Fitting a minibinder to a nuclear transport factor 2 family protein

This site poses a problem of mixed chemistry. On the target, a nuclear transport factor 2 family protein from Flavobacteriales, greasy and aromatic side chains lie among arginines and aspartates. A binder has to cover the former without stranding the latter. All structures and outcomes here are computed, with nothing measured at the bench.

Target: MKKTNFSILFLGFIILASCQMNQKSVGISNWSDDGKVYKWQLGSESAVDVAANLDKAMKEKDYTLLRNFLSDTVKITSSNGTKYNADSYIERRIEIDSILESRNATLNWEYSNIFSVDLDPTRGGEHVHVNYSGKYEDDNGADTWNSINRYYVIDGKVVWWDTFTQDIIDTETE

Starting binder: MEGFKLVAEFEKEGYLVEIYSPVELPDDEKLEEMINRAINRAIRKLLLGMANEVLIPVEFRGNVYLVIVEKA

Computed backbone of the complex, before any changes:
């Protein structure tokens, strides 16, 4: 019995120690305010939750909720380089909603993963990445794309939002 | 775009459409349908903010027509 109890305790300790050892930092930040090179750190679940709540707000067209997760000074850059603040982004989203309705069109998307990394611990924020697949449909056809949203999150608010889109282009052929 | 010249230019739904080709644009119903599909695909990409200008090649009976679309 003592042998068995010791073995169970030792095995539990090994499992916990193994999980801790898997927290090694990887990656390189080639810039910092103090001139030092920092390795990447894992980000927080709370920063991941910000991105998940943005997705929920967008899907529900709840722009009051969306605004709550944006810094008052947020800088948003779309895939084509258009820059927005919080108000102009929401205005553009409402405009798109109206255009989709007038075209009898649907716009759907799903994320496959969300993760957060702390690239420079001296800056106080985290880089949250969301991988998306999207689809547009109307009476004239459908298009699909893949995109990445990158958020810089400080204290539960997005201060930077960049979108990168991979387009699927086909040549029209007889 | 060497050897390509502007063979058509017009607006559709607030977008400027330009078509470039080494050859004149023939009066052909099938080609017109192919070009219209290209224009519609380009407009969707522009609407969604994916690009500022979209180029879609259309190949028809051995000729290439470059359909270029941007916000007017």
């Amino acid at each position: 019995m003592k042998k068995t109890n010791f073995s169970i305790l030792f095995l539990g300790f090994i499992i916990l120690a193994s999980c801790q050892m898997n927290q090694k930092s990887v990656g390189i930040s080639n810039w910092s305010d103090d001139g030092k090179v920092y390795k990447w750190q894992l980000g927080s679940e709370s920063a991941v939750d910000v991105a998940a709540n943005l997705d929920k707000a967008m899907k529900e067209k709840d722009y009051t909720l969306l605004r709550n997760f944006l810094s008052d000074t947020v800088k948003i850059t779309s895939s084509n380089g258009t820059k927005y603040n919080a108000d102009s982004y929401i205005e553009r989203r409402i405009e798109i909603d109206s255009i989709l309705e007038s075209r009898n069109a649907t716009l759907n998307w799903e994320y496959s993963n969300i993760f957060s990394v702390d690239l420079d611990p001296t800056r106080g924020g985290e880089h949250v990445h969301v991988n998306y697949s999207g689809k547009y449909e109307d009476d004239n056809g459908a298009d699909t794309w893949n995109s990445i949203n990158r958020y810089y999150v400080i204290d539960g608010k997005v201060v930077w939002w960049d979108t990168f889109t991979q387009d699927i282009i086909d040549t029209e052929t007889e | 775009m060497e050897g390509f010249k502007l063979v058509a230019e017009f607006e559709k739904e607030g977008y400027l459409v330009e078509i470039y080709s080494p050859v004149e644009l023939p009066d052909d119903e099938k080609l017109e349908e192919m070009i219209n599909r290209a224009i519609n695909r380009a407009i969707r990409k522009l609407l969604l903010g994916m690009a500022n200008e979209v180029l879609i090649p259309v190949e028809f009976r051995g000729n290439v027509y470059l359909v270029i679309v941007e916000k007017a």

The binder has 72 residues, so any higher number below belongs to the target. Each round makes substitutions in the baseline, the best design so far.

Problem: Binder helix residues N40 and G49 touch target N140 and N80, respectively, and loop residue M50 rests on W145 and T165. What do N40Q, G49Q and M50F do to affinity?

Solution: They raise predicted affinity, giving a new baseline. Q40 hydrogen-bonds to R103 and N140, and Q49 to D167. F50 settles among Y84, Y89, R92, R93 and I96. Longer polar reach and aromatic packing may both contribute.

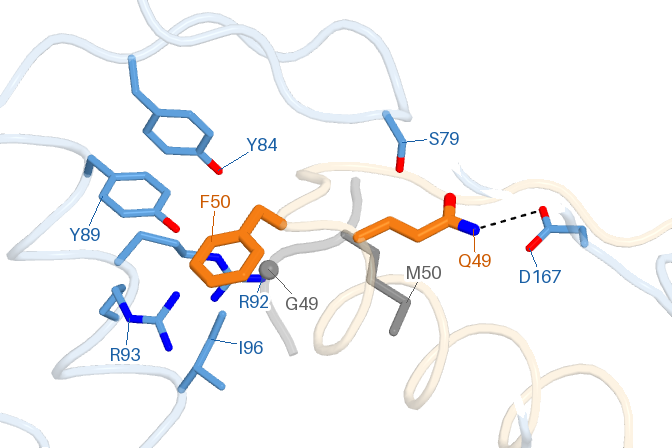
M50F and G49Q near Y89, I96 and D167, with the old binder overlaid on the new pose; old side chains are gray, new ones orange and target residues blue. The close-ups each come from a single predicted structure, whose polar contacts are dashed; the description keeps to bonds found in a majority of the models.

Problem: Helix residue A38 grazes E172, Q49 bonds to D167, and F50 lies against Y89 and I96. Should we worry about A38D, Q49N and F50Y?

Solution: Yes, predicted binding is far worse, with no reliable pose. D38 may repel E172, and the shorter N49 may fall short of D167.

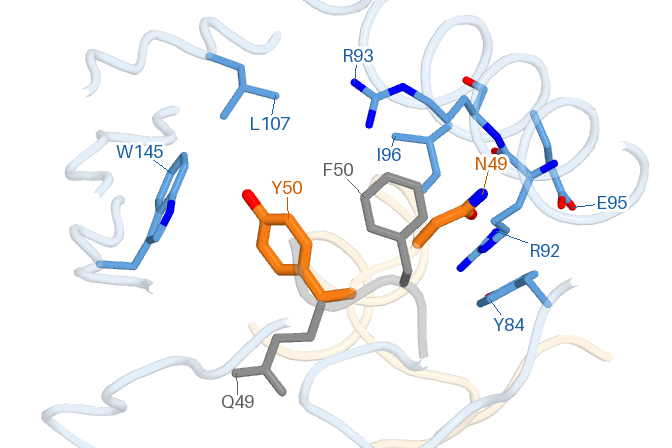
F50Y and Q49N near Y84, R93 and I96, overlaid on the earlier pose.

Problem: Q49 bonds to S78 and D167, loop residue A51 contacts N80 and R92, and strand residue V58 touches E172. Do Q49M, A51Y and V58I affect binding at all?

Solution: Yes, they greatly weaken it in the prediction, leaving the placement uncertain. Methionine cannot replace glutamine's side-chain hydrogen bonds, and tyrosine may crowd the loop.

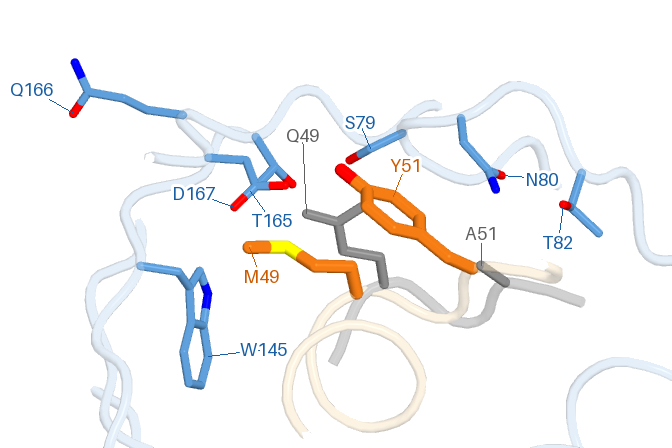
A51Y and Q49M near N80 and D167.

Problem: On the helix, N36 has no lasting partner and L48 touches Y136 and W145, while nearby A51 meets N80 and R92. Do N36D, L48A and A51V improve binding?

Solution: Yes, predicted binding improves, and all three carry forward. A48 still touches both aromatics, V51 rests on N80, and binder N52 gains bonds to N80 and T82. A smaller residue at 48 may let the loop seat better, though its effect is not isolated.

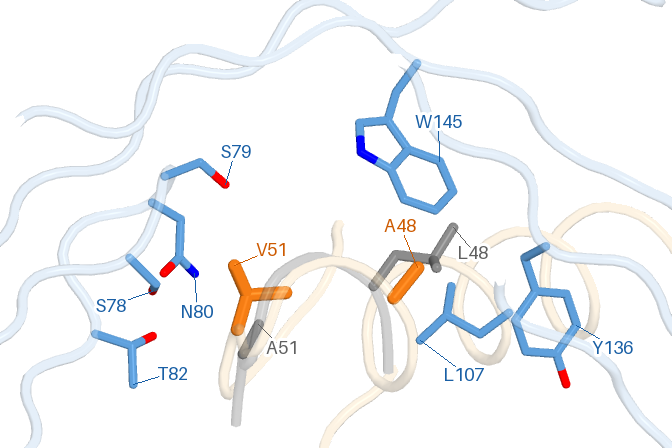
A51V and L48A near N80, Y136 and W145.

Problem: Along the helix, K30 touches E174, R44 lies on Y136 and pairs with D143, and K45 pairs with D167. What do K30Q, R44L and K45I do to affinity?

Solution: Predicted affinity drops sharply, and no dependable pose emerges. Removing three positive charges that face acidic residues is the likely cause.

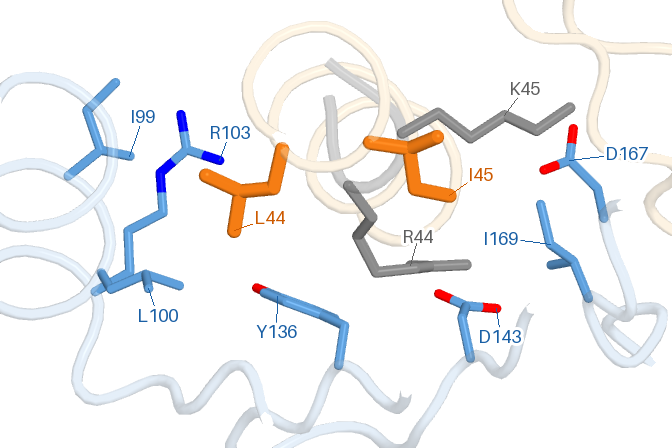
R44L and K45I near Y136, D143 and D167.

Problem: Helix residue R37 pairs with E172, R41 brushes D143 and I169, and R44 pairs with D143. Could R37Q, R41F and R44Y spoil binding?

Solution: Yes, it is predicted to be much worse. Q37 and F41 find no stable partners. Y44 covers Y136 and residues around G141, but that packing apparently cannot repay two lost salt bridges.

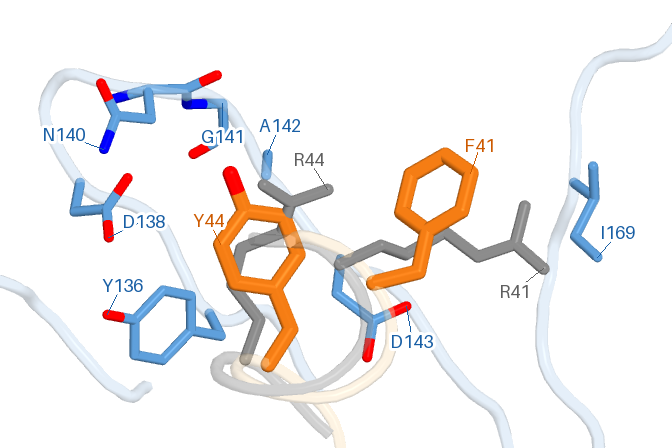
R44Y and R41F near Y136, G141 and D143.

Problem: Strand residues Y15 and E59 skim I99 and E174, respectively, while Q40 bonds to R103 and N140. Do Y15W, Q40L and E59L change binding?

Solution: Yes, modelled binding weakens. L59 gains contacts along the target's tail, from T171 to E174, but W15 finds no steady partner. L40 loses both hydrogen bonds, a plausible cost.

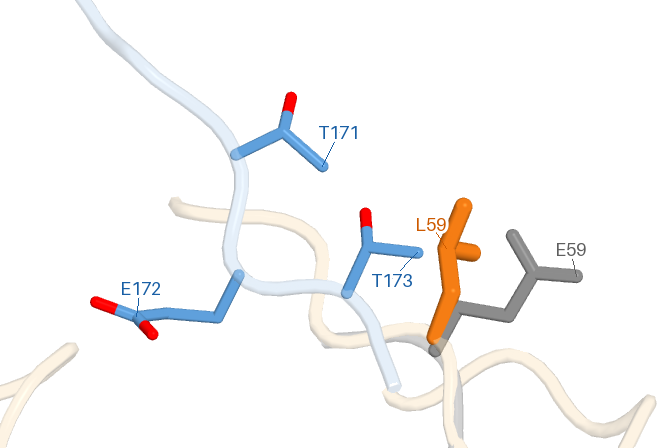
E59L near T171, E172 and T173.

Problem: On the helix, M34 touches E174, R44 pairs with D143, and L47 lies against I99 and Y136. Do M34R, R44E and L47Y improve binding?

Solution: No, predicted binding becomes far worse, without a trustworthy pose. E44 would face a like charge at D143, and Y47 may be too bulky.

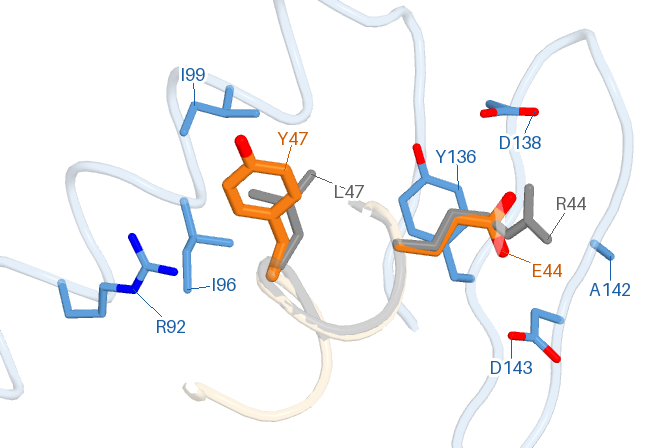
R44E and L47Y near I99, Y136 and D143.

Problem: K45 forms a salt bridge with D167, and F50 nestles among Y84, Y89, R92, R93 and I96. What do K45H and F50Y do to affinity?

Solution: They lower predicted affinity. H45 trades the salt bridge for a hydrogen bond. Y50 bonds to R93 but stops packing against Y84, Y89 and R92, so its hydroxyl may pull the ring out of place.

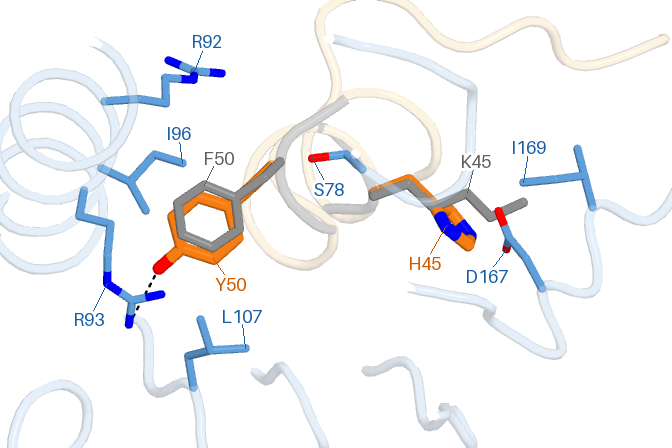
F50Y and K45H near R93, I96 and D167.

Problem: Loop residue E13 pairs with R103, and A48 sits against Y136 and W145. Are E13K and A48E cause for concern?

Solution: Yes, predicted binding falls steeply. The pose shifts, K13 pairs with D139, and E48 bonds to T165 while losing Y136. Burying a carboxylate beside W145 is probably expensive, and the R103 salt bridge is gone too.

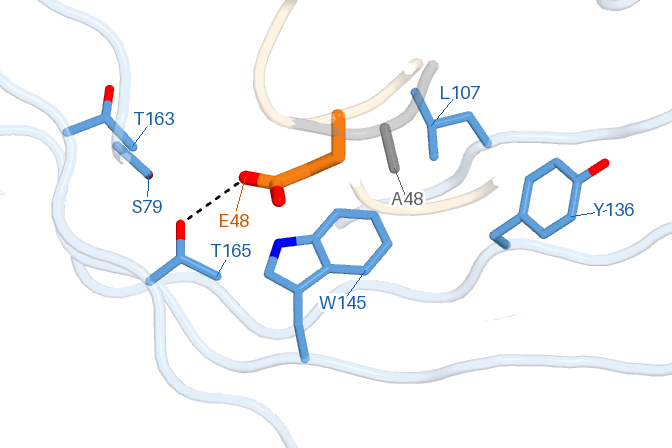
A48E near Y136, W145 and T165.

Problem: E13 pairs with R103, F50 packs by Y89 and I96, and strand residue K71 pairs with E95 close to R92. Do E13M, F50D and K71R make any difference?

Solution: Yes, computed binding weakens. M13 only grazes R103, while R71 keeps the E95 pairing. D50 gains hydrogen bonds and a salt bridge to R93, which may be poor compensation for the ring's packing.

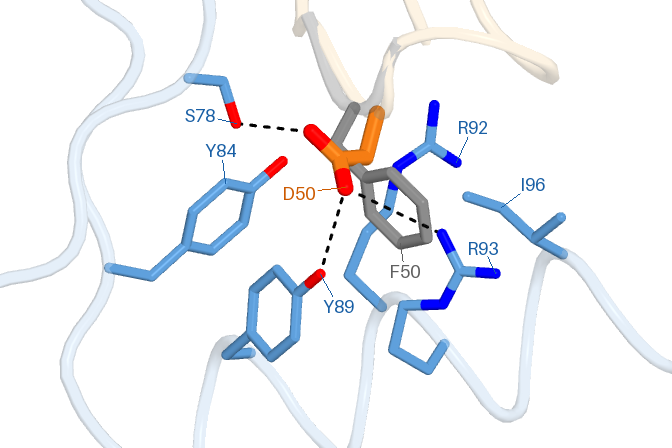
F50D near Y89, R93 and I96.

Problem: R44 engages Y136 and D143, and Q49 bonds to S79 and D167. Do R44M and Q49G improve binding?

Solution: No, they make predicted binding worse. The binder shifts, with M44 lying on I99, R103 and Y136, and G49 bonding to the N80 backbone. Losing two links to aspartates likely outweighs these gains.

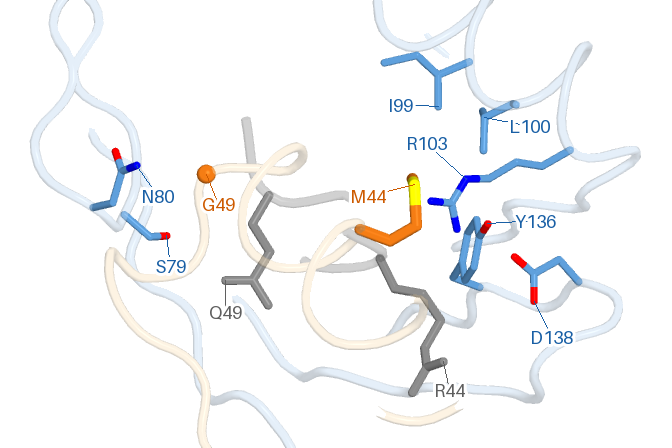
R44M and Q49G near N80, I99 and Y136.

Problem: K30 and strand residue F60 touch E174, while L47 meets I99 and Y136. What do K30E, L47D and F60H do to affinity?

Solution: They lower it greatly in the model. E30 and H60 lose hold of the tail, and D47 keeps only I99. A charge on this greasy patch probably pays heavily for shedding water.

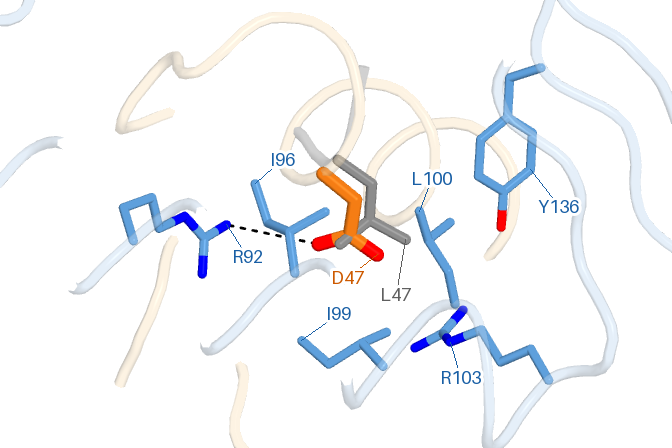
L47D near I96, I99 and Y136.

Problem: E13 and Q40 both engage R103, and Q40 also bonds to N140. Might E13I and Q40Y harm binding?

Solution: Yes, it is predicted to worsen. I13 has no lasting contact, and Y40 merely leans on N140. R103 loses both polar partners, which likely explains the decline.

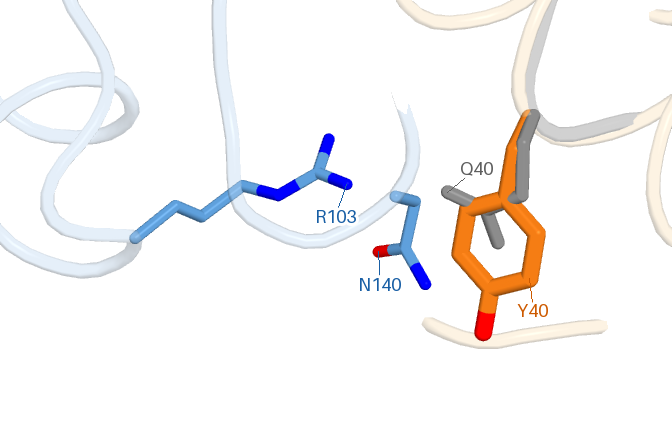
Q40Y near R103 and N140.

Problem: Y15 brushes I99, and K71 sits between attractive E95 and repulsive R92. Do Y15F and K71L do anything to binding?

Solution: Yes, they strengthen predicted binding and become the baseline. F15 lightly touches I99 and R103, and L71 packs against R92, while contacts with E172 and E174 fade. Relieving repulsion may be worth more than the E95 salt bridge, though Y15F could share the credit.

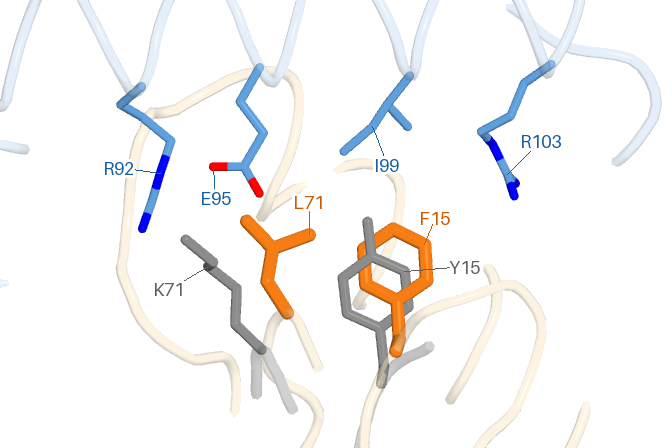
K71L and Y15F near R92, E95 and I99.

Problem: Q40 bonds to R103 and N140, L47 now contacts I96, I99, L100 and Y136, and loop residue E53 bonds to N80 through its backbone. Do Q40K, L47A and E53D improve binding?

Solution: No, predicted binding is far worse and the pose is unresolved. Alanine probably leaves a cavity, and K40 may repel R103.

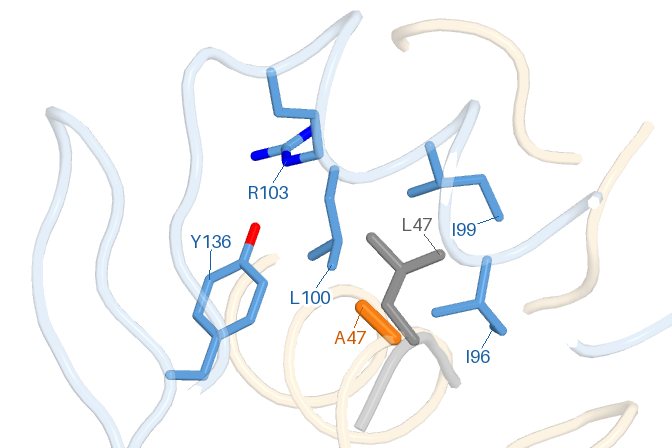
L47A near I96, I99, L100 and Y136.

Problem: Helix residue I43 just reaches R103, and F50 rests on Y89, R93 and I96. What do I43Y and F50D do to affinity?

Solution: They reduce predicted affinity. Y43 packs on R103 and some tail contacts return. D50 again pairs with R93 but gives up I96, suggesting that nonpolar coverage matters here.

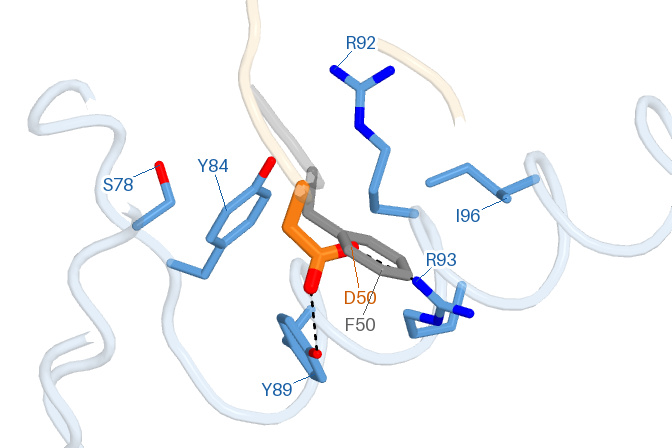
F50D near Y89, R93 and I96.

Problem: K45 pairs with D167, and its helix neighbor L46 skims I96. Should we worry about K45H and L46R?

Solution: Yes, expected binding is much worse. H45 again replaces a salt bridge with a hydrogen bond, and binder Q49 loses its bonds to S79 and D167. R46 lands near R92, where repulsion may unsettle the interface.

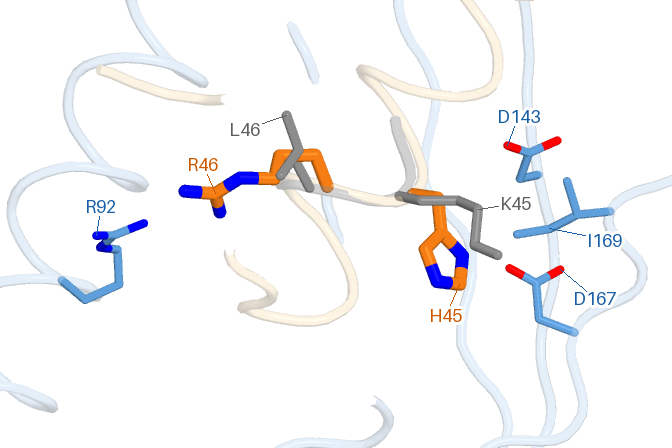
K45H and L46R near R92 and D167.

The best design carries Y15F, N36D, N40Q, L48A, G49Q, M50F, A51V and K71L. It has a confidently modelled interface and is predicted to bind far better than the start.

Best design: MEGFKLVAEFEKEGFLVEIYSPVELPDDEKLEEMIDRAIQRAIRKLLAQFVNEVLIPVEFRGNVYLVIVELA

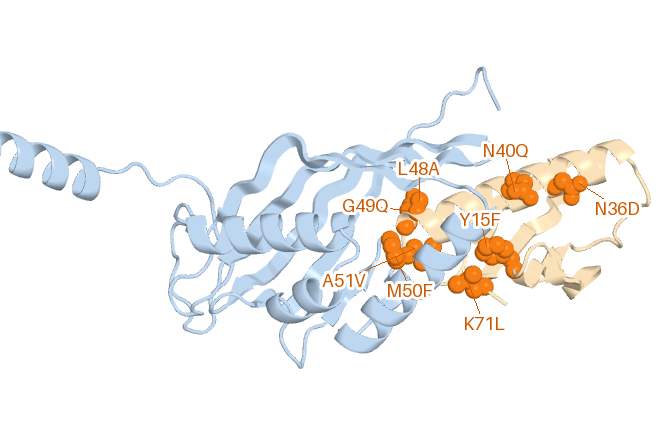
The whole complex, with the target pale blue, the binder pale orange and side chains that differ from the start as orange spheres.

Since substitutions came in groups, each position's preference is an inference. The predictions favor a nonpolar center on the binder: leucine at 47 against target I96, I99, L100 and Y136, a small residue at 48, and phenylalanine at 50 against Y89, R93 and I96. Around it they favor matched polar partners, with binder R44 and K45 facing D143 and D167, E13 and Q40 meeting R103, and Q49 bonding to S79 and D167. Binder residues 51 to 53 hold N80 and T82, and an uncharged residue at 71 suits R92.

They disfavor acids at 47, 48 or 50, positive charge beside R92, and trading away the helix's salt bridges for packing. Extra contacts with the target's acidic tail do not appear to make up for those losses.